# Reading a minibinder's interface with ribonuclease P protein

The starting design is a helical, 94-residue minibinder that rests mainly its first and third helices against the protein component of ribonuclease P from Chloroflexota.

Starting design: GGEELLEEIEDRKLEPMGYAILAKTEESIRKQIRLIYDAVAELMEEVEKLPPEEREEAKRRVNELVEDAIGVLGAKDPLARRAKRYIKRRFGLQ

Target: MQRAWRLRGRSNFERLKAHGKQWRSPLLTLSALPNGLPHNRYAFIISKRLGKAVARNRMRRRLREAVRRMALKQGYDIVLIGRANFAQHPYNMIVETLEELFRRAGLRCEQSESDT

The predicted pose of the binder on its target:
Amino acid sequence: MQRAWRLRGRSNFERLKAHGKQWRSPLLTLSALPNGLPHNRYAFIISKRLGKAVARNRMRRRLREAVRRMALKQGYDIVLIGRANFAQHPYNMIVETLEELFRRAGLRCEQSESDT
Amino acid sequence: GGEELLEEIEDRKLEPMGYAILAKTEESIRKQIRLIYDAVAELMEEVEKLPPEEREEAKRRVNELVEDAIGVLGAKDPLARRAKRYIKRRFGLQ
């Protein structure tokens, strides 16, 4: 993921706390807010309390890969916050969790689903 | 070395800032304050191991972590403001 698409900086997190919306699942919480840019910015946050460094890095990597493959609306600051250790969960369960969260947030592109 | 610690400090601030988004109650704010304190204490132990000439930059980065994490938690919150002063005094920051 390009460095420019990393979400950083206190003011951005302050905006998310003040104005962002949140959606929860057993594995993850999603927080999102429009950012006024042509692209999304992401932070993938896995607490040290959820596992050792190798497991945390694996969890972050799999989140990045899953998000990269999703058809998401652009122009949002997005934070994904770990709630459980999912390092050993099947990749498709992680994808399904993210799809549910992004669908509830209205951030999925709807083009392929309009075909009936 | 010192460059690795500076990167660790930058990465370490994302956790408290991110979880601060979720802190809605006084109880959760107090919990996040404790996590910030613990993070600072761990980082300052590593800063003390650096050569003296490298400590000042690392201390500035830890100070930024405190400012940023507390700021997201609640810049105007009385508990957060008091915790910031205590943490900075305790670890000789700023």

Every structure and binding outcome here is a computer prediction, not a measurement.

Binder helix 1 lays Leu14, Met17, Tyr19, Ile21 and Leu22 across a hydrophobic patch that includes target Phe13, Ile45, Val79 and Ile81. Helix 3 meets target Arg10, and the binder's backbone hydrogen-bonds to target Lys17. Each variant mutates the incumbent, the best binder so far, and is compared with it.

## 1. p.Arg12Leu

Would the p.Arg12Leu variant bind more weakly than the incumbent, or more strongly?

Prediction: More weakly, most likely.

Arg12, in binder helix 1, sits near the like charge of target Lys48. Leucine removes that repulsion and packs against the lysine, while binder Val72 loses touch with target Glu14. These contacts do not readily explain the decline. Arginine stays.

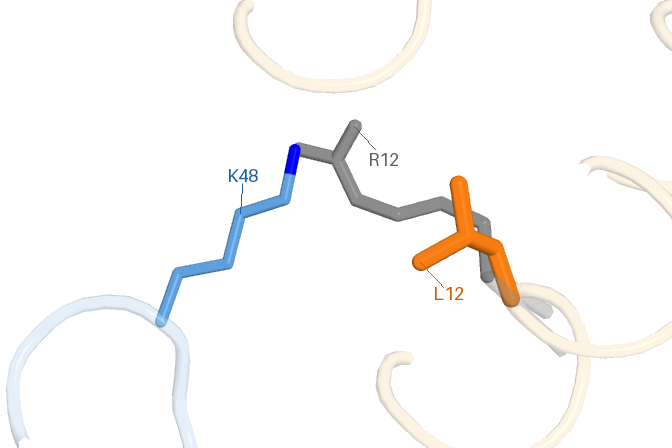
p.Arg12Leu beside target Lys48, with the old side chain gray, the new one orange and the target blue. In every panel, a dashed line is a polar contact in that particular model; only those that persist from model to model count as bonds in the text.

## 2. p.Lys24Ile and p.Asp68Ser

Do p.Lys24Ile and p.Asp68Ser compromise recognition of the target?

Prediction: Yes, severely.

The binder's loop residue Lys24 only grazes target Gln22, whereas Asp68 in helix 3 leans on target Arg10. The variant has no reliable bound arrangement and is dropped. Removing an acid beside arginine may be costly, but either mutation could be responsible.

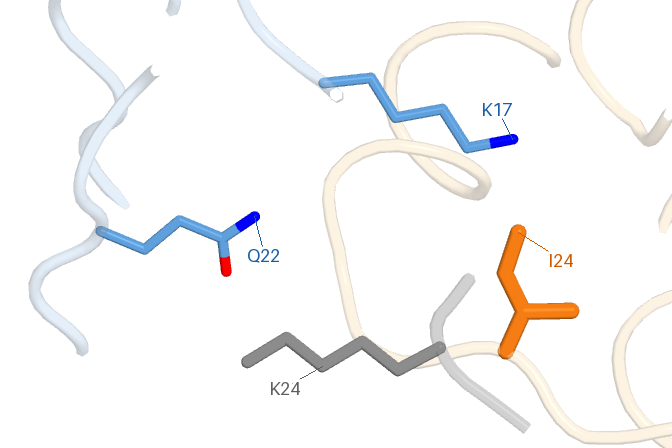
p.Lys24Ile with target Lys17 and Gln22.

## 3. p.Glu15Asp and p.Leu22Asn

Do p.Glu15Asp and p.Leu22Asn sacrifice binding strength?

Prediction: Yes, a great deal of it.

In binder helix 1, Glu15 hydrogen-bonds to target Ser47, and Leu22 lies against target Gln22 and Ile81. Aspartate shortens the reach, and asparagine brings a polar group to a greasy surface. Either might explain why this discarded variant cannot be placed with confidence.

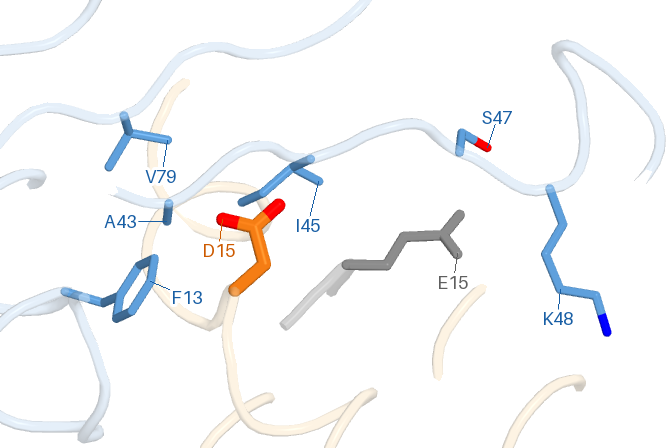
p.Glu15Asp, overlaid on the earlier design's pose, near target Ile45, Ser47 and Lys48.

## 4. p.Val72Ser

Does p.Val72Ser impair binding?

Prediction: Yes, binding is greatly impaired.

Val72, in binder helix 3, nestles against target Arg10, Phe13 and Glu14. With small, polar serine, no convincing complex emerges, suggesting that this target helix needs nonpolar cover. Valine stays.

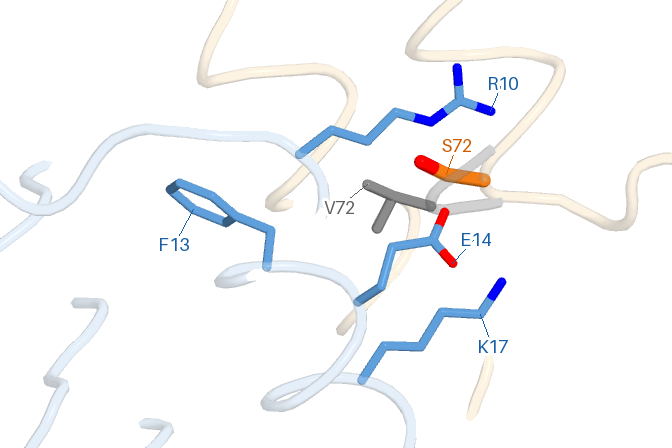
p.Val72Ser with target Arg10, Phe13, Glu14 and Lys17.

## 5. p.Gly18Thr

Could p.Gly18Thr tighten the binder's hold?

Prediction: No, it likely loosens it sharply.

Gly18, in binder helix 1, skims target Phe13, Ile45 and Ile81. With threonine the binding mode becomes uncertain, so glycine stays. A branched side chain probably finds no room where the helix runs so close to the target.

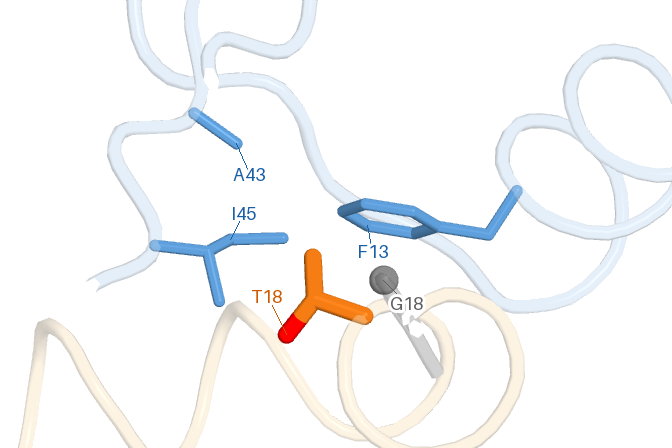
p.Gly18Thr with target Phe13, Ala43 and Ile45.

## 6. p.Ala75Glu

Would the p.Ala75Glu variant bind more weakly, or more strongly?

Prediction: Probably neither; it roughly equals the incumbent.

Ala75, in a binder loop, hardly reaches target Arg10, while glutamate forms a salt bridge with it. The cost of shedding water may cancel that attraction. The mutation is not kept.

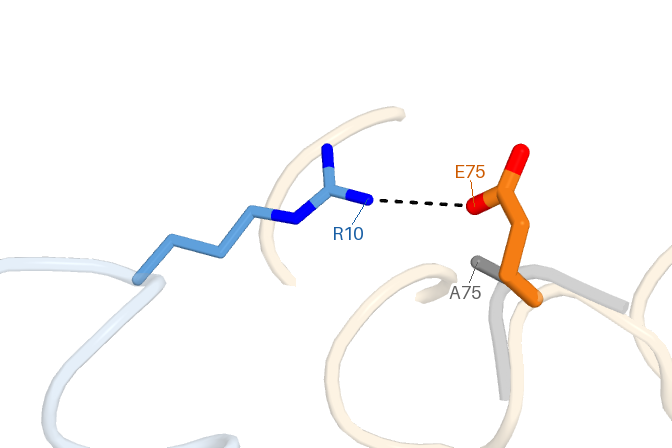
p.Ala75Glu with target Arg10.

## 7. p.Ala20Lys

Does p.Ala20Lys compromise recognition?

Prediction: Yes, recognition suffers badly.

Ala20, in binder helix 1, hydrogen-bonds through its backbone to target Lys17. The lysine variant finds no dependable fit, perhaps because a long, positive side chain suits this basic neighborhood poorly. Alanine stays.

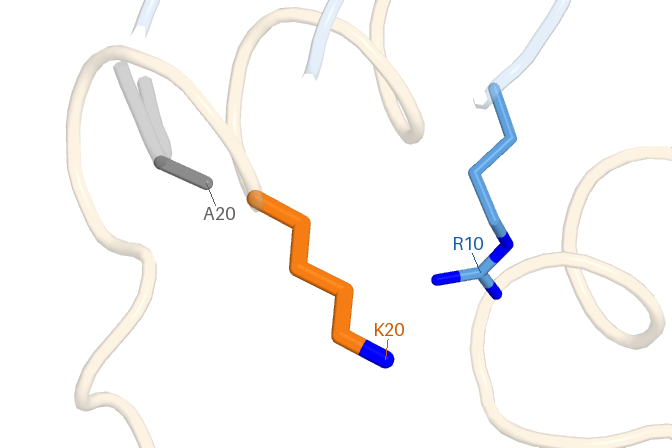
p.Ala20Lys with target Arg10.

## 8. p.Ile21Met

Does p.Ile21Met sacrifice binding strength?

Prediction: Yes, strength is lost.

Ile21, in binder helix 1, sits among target Phe13, Leu16, Lys17 and Val79. Methionine keeps the others but loses Phe13, a plausible cause of the decline. Among shifts elsewhere, binder Lys31 approaches the like charge of target Arg49. Isoleucine stays.

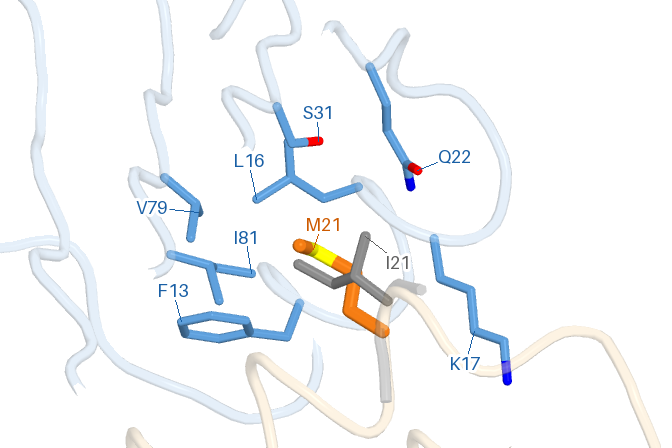
p.Ile21Met among target residues including Phe13, Leu16, Lys17 and Val79.

## 9. p.Leu35Gln and p.Ile70Met

Do p.Leu35Gln and p.Ile70Met impair binding?

Prediction: No, they improve it.

Position 35, in binder helix 2, just brushes target Arg49 before and after. Position 70, in helix 3, makes no lasting target contact either way. Binder Val72 gains a backbone hydrogen bond to target Lys17 and loses its packing with target Glu14. The helices may settle differently, but neither mutation can be credited alone. Both pass into the new incumbent.

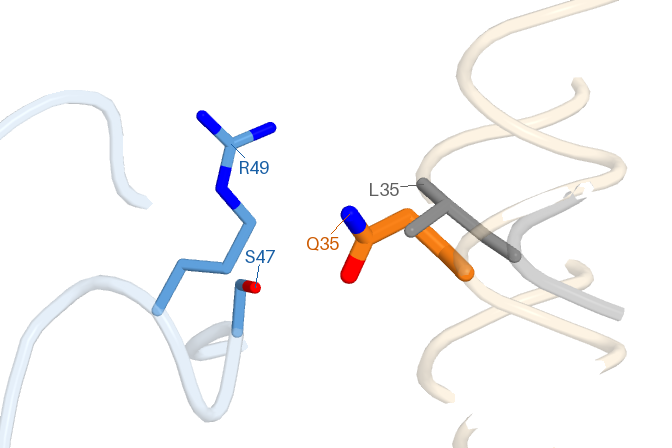
p.Leu35Gln with target Ser47 and Arg49.

## 10. p.Pro16Phe

Could p.Pro16Phe boost binding?

Prediction: Yes, likely by a wide margin.

Neither residue steadily touches the target from this spot in binder helix 1. Nearby, however, binder Asp11 gains a salt bridge to target Arg60, and binder Arg12 and Leu14 settle against target Lys48 and Ile45, respectively. Binder Tyr19 loses its hydrogen bond to the backbone of target Gly82.

Proline lacks the amide hydrogen that a helix needs, so replacing it plausibly lets this stretch lie better against the target. This variant becomes the incumbent.

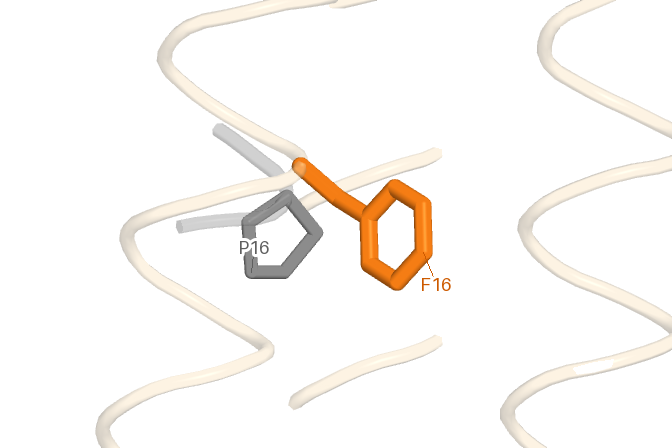
p.Pro16Phe, with no target residue close enough to draw.

## 11. p.Ile21Leu

Would p.Ile21Leu weaken binding, or strengthen it?

Prediction: Probably neither.

Unlike methionine, leucine preserves isoleucine's packing partners, including target Phe13, which supports the importance of that contact. It adds a backbone hydrogen bond to target Gln22, while binder Leu22 slips off target Thr29. The incumbent stands.

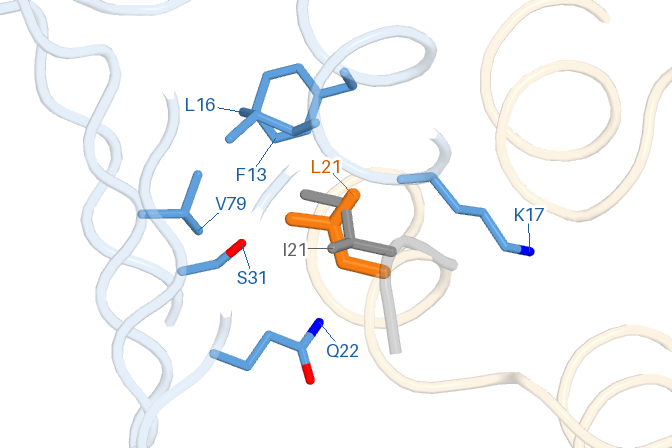
p.Ile21Leu near target Phe13, Leu16, Lys17, Gln22 and Val79.

## 12. p.Arg12Glu and p.Gly71Ala

Do p.Arg12Glu and p.Gly71Ala compromise recognition?

Prediction: No, recognition is essentially unaffected.

Binder Glu12 keeps the packing against target Lys48 and adds a salt bridge. In helix 3, Ala71 rests on target Arg10, which glycine only grazes. However, binder Asp11 loses its bridge to target Arg60, and binder Glu67 loses its bonds to target Arg10. Gains and losses may cancel, and neither mutation is kept.

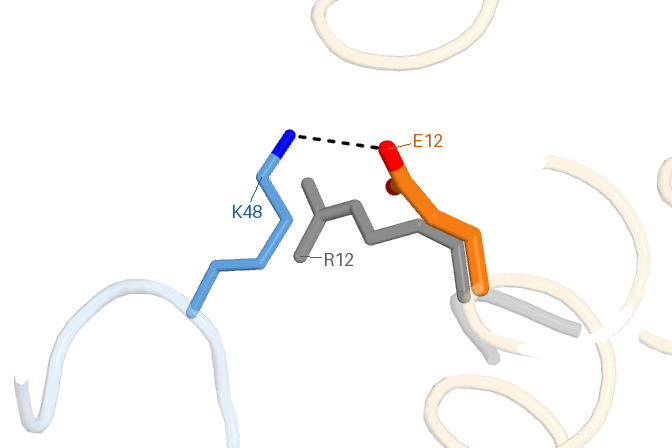
p.Arg12Glu with target Lys48.

## 13. p.Glu10Ile

Does p.Glu10Ile sacrifice binding strength?

Prediction: No, strength is about the same.

Glu10, in binder helix 1, pairs with target Arg8, whereas isoleucine finds no steady partner. The bridge from binder Asp11 to target Arg60 also goes, so both ion pairs seem dispensable. The incumbent remains.

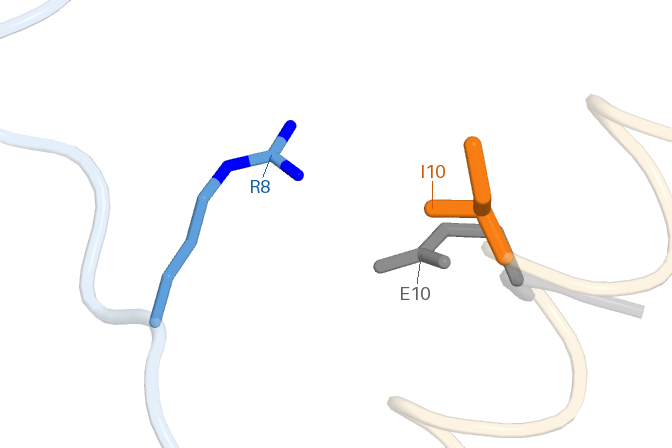
p.Glu10Ile with target Arg8.

## 14. p.Leu14Met

Does p.Leu14Met impair binding?

Prediction: No, binding is left intact.

Leu14, in binder helix 1, touches target Phe13 and Ile45. Methionine retains only Phe13, which appears to be enough. With nothing gained, leucine stays.

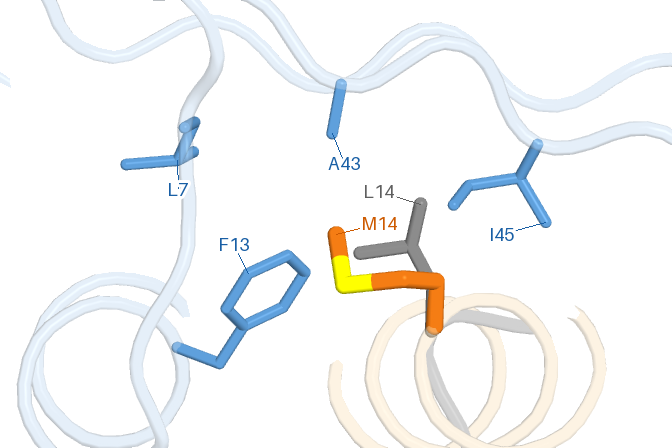
p.Leu14Met with target Leu7, Phe13, Ala43 and Ile45.

## 15. p.Glu67Gln

Could p.Glu67Gln boost binding?

Prediction: No, it likely stays level.

In binder helix 3, neutral glutamine gives up the salt bridge to target Arg10 but keeps the backbone hydrogen bond. The charge apparently contributes little. The incumbent is unchanged.

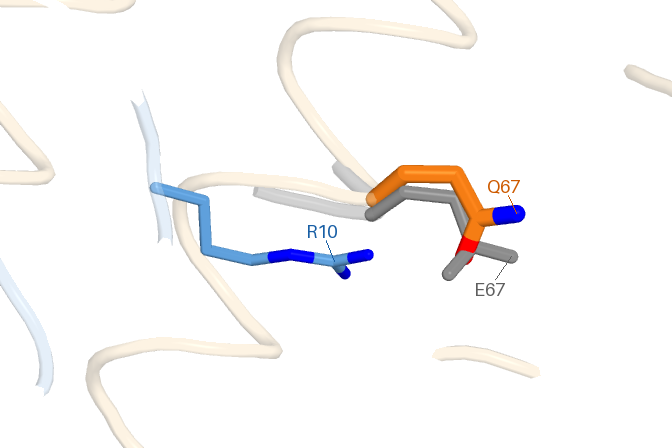
p.Glu67Gln with target Arg10.

## 16. p.Gln35Leu

Would the p.Gln35Leu variant bind more weakly, or more strongly?

Prediction: Probably neither; the two are roughly equal.

Binder Gln35 now has no stable target contact, and the restored leucine merely skims target Arg49. This hints that Met70 supplies the gain in variant 9, although the arrival of binder Phe16 complicates the comparison. Glutamine stays.

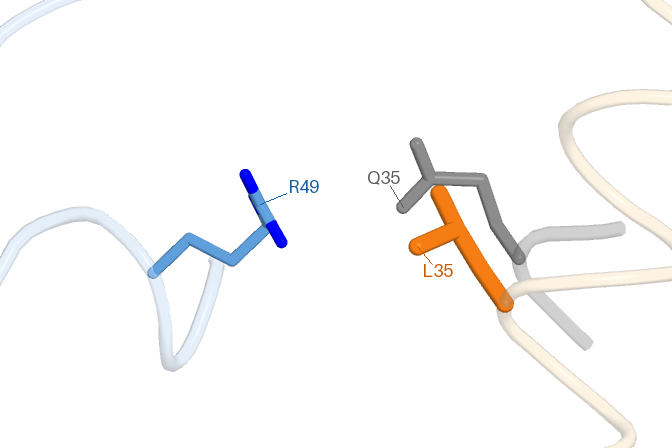
p.Gln35Leu with target Arg49.

## 17. p.Ile21Trp and p.Asp68Tyr

Do p.Ile21Trp and p.Asp68Tyr compromise recognition?

Prediction: Yes, drastically.

Binder Ile21 occupies its hydrophobic niche, and binder Asp68 now both packs and forms a salt bridge with target Arg10. The variant yields no trustworthy complex and is dropped. Tryptophan may overfill the niche, and tyrosine trades charge for bulk, but their effects cannot be separated.

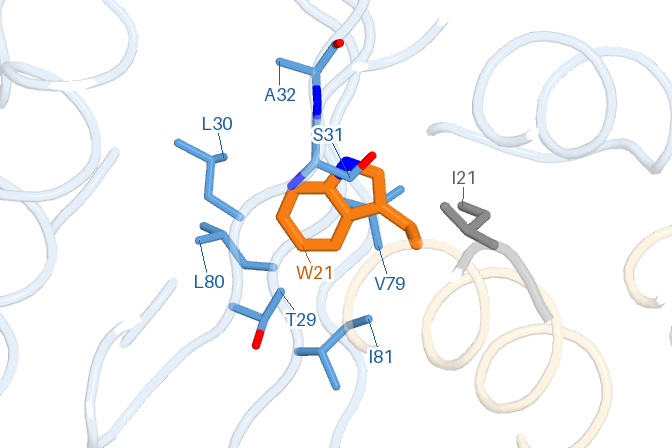
p.Ile21Trp, overlaid on the earlier design's pose, near target Thr29, Ser31, Val79 and Ile81.

## What this target wants

The best design is variant 10, which carries p.Pro16Phe, p.Leu35Gln and p.Ile70Met and is predicted to bind far better than the start.

Final design: GGEELLEEIEDRKLEFMGYAILAKTEESIRKQIRQIYDAVAELMEEVEKLPPEEREEAKRRVNELVEDAMGVLGAKDPLARRAKRYIKRRFGLQ

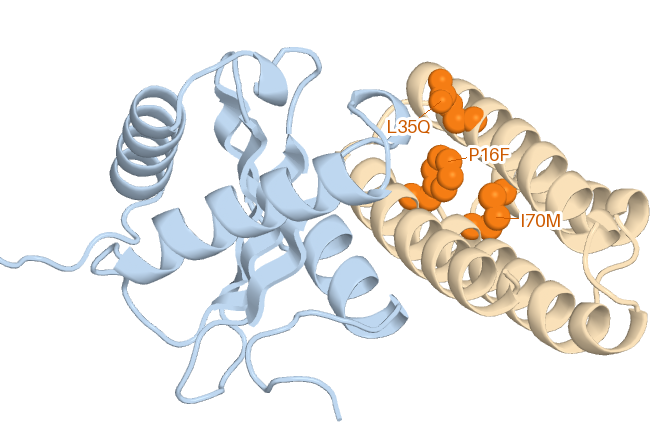
The final complex, with the target pale blue, the binder pale orange and side chains that differ from the start as orange spheres.

The predictions favor a first helix with phenylalanine rather than proline at position 16, presenting a nonpolar face to target Phe13, Ile45, Val79 and Ile81. On the binder, that means leucine or methionine at 14, isoleucine or leucine at 21, and tiny Gly18, alongside Met17, Tyr19 and Leu22. Nonpolar Val72 completes the cover from helix 3.

Around this core, the favored design keeps binder Glu15 on target Ser47, binder Asp68 on target Arg10, and backbone hydrogen bonds to target Lys17. Acids complement the basic rim, yet individual salt bridges from binder positions 10, 67 and 75 make little predicted difference.

The predictions argue against threonine at binder position 18, lysine at 20 and serine at 72, and less strongly against leucine at 12 and methionine at 21. The paired mutations at 15 and 22, 24 and 68, and 21 and 68 are also best avoided, though the responsible member of each pair is unknown.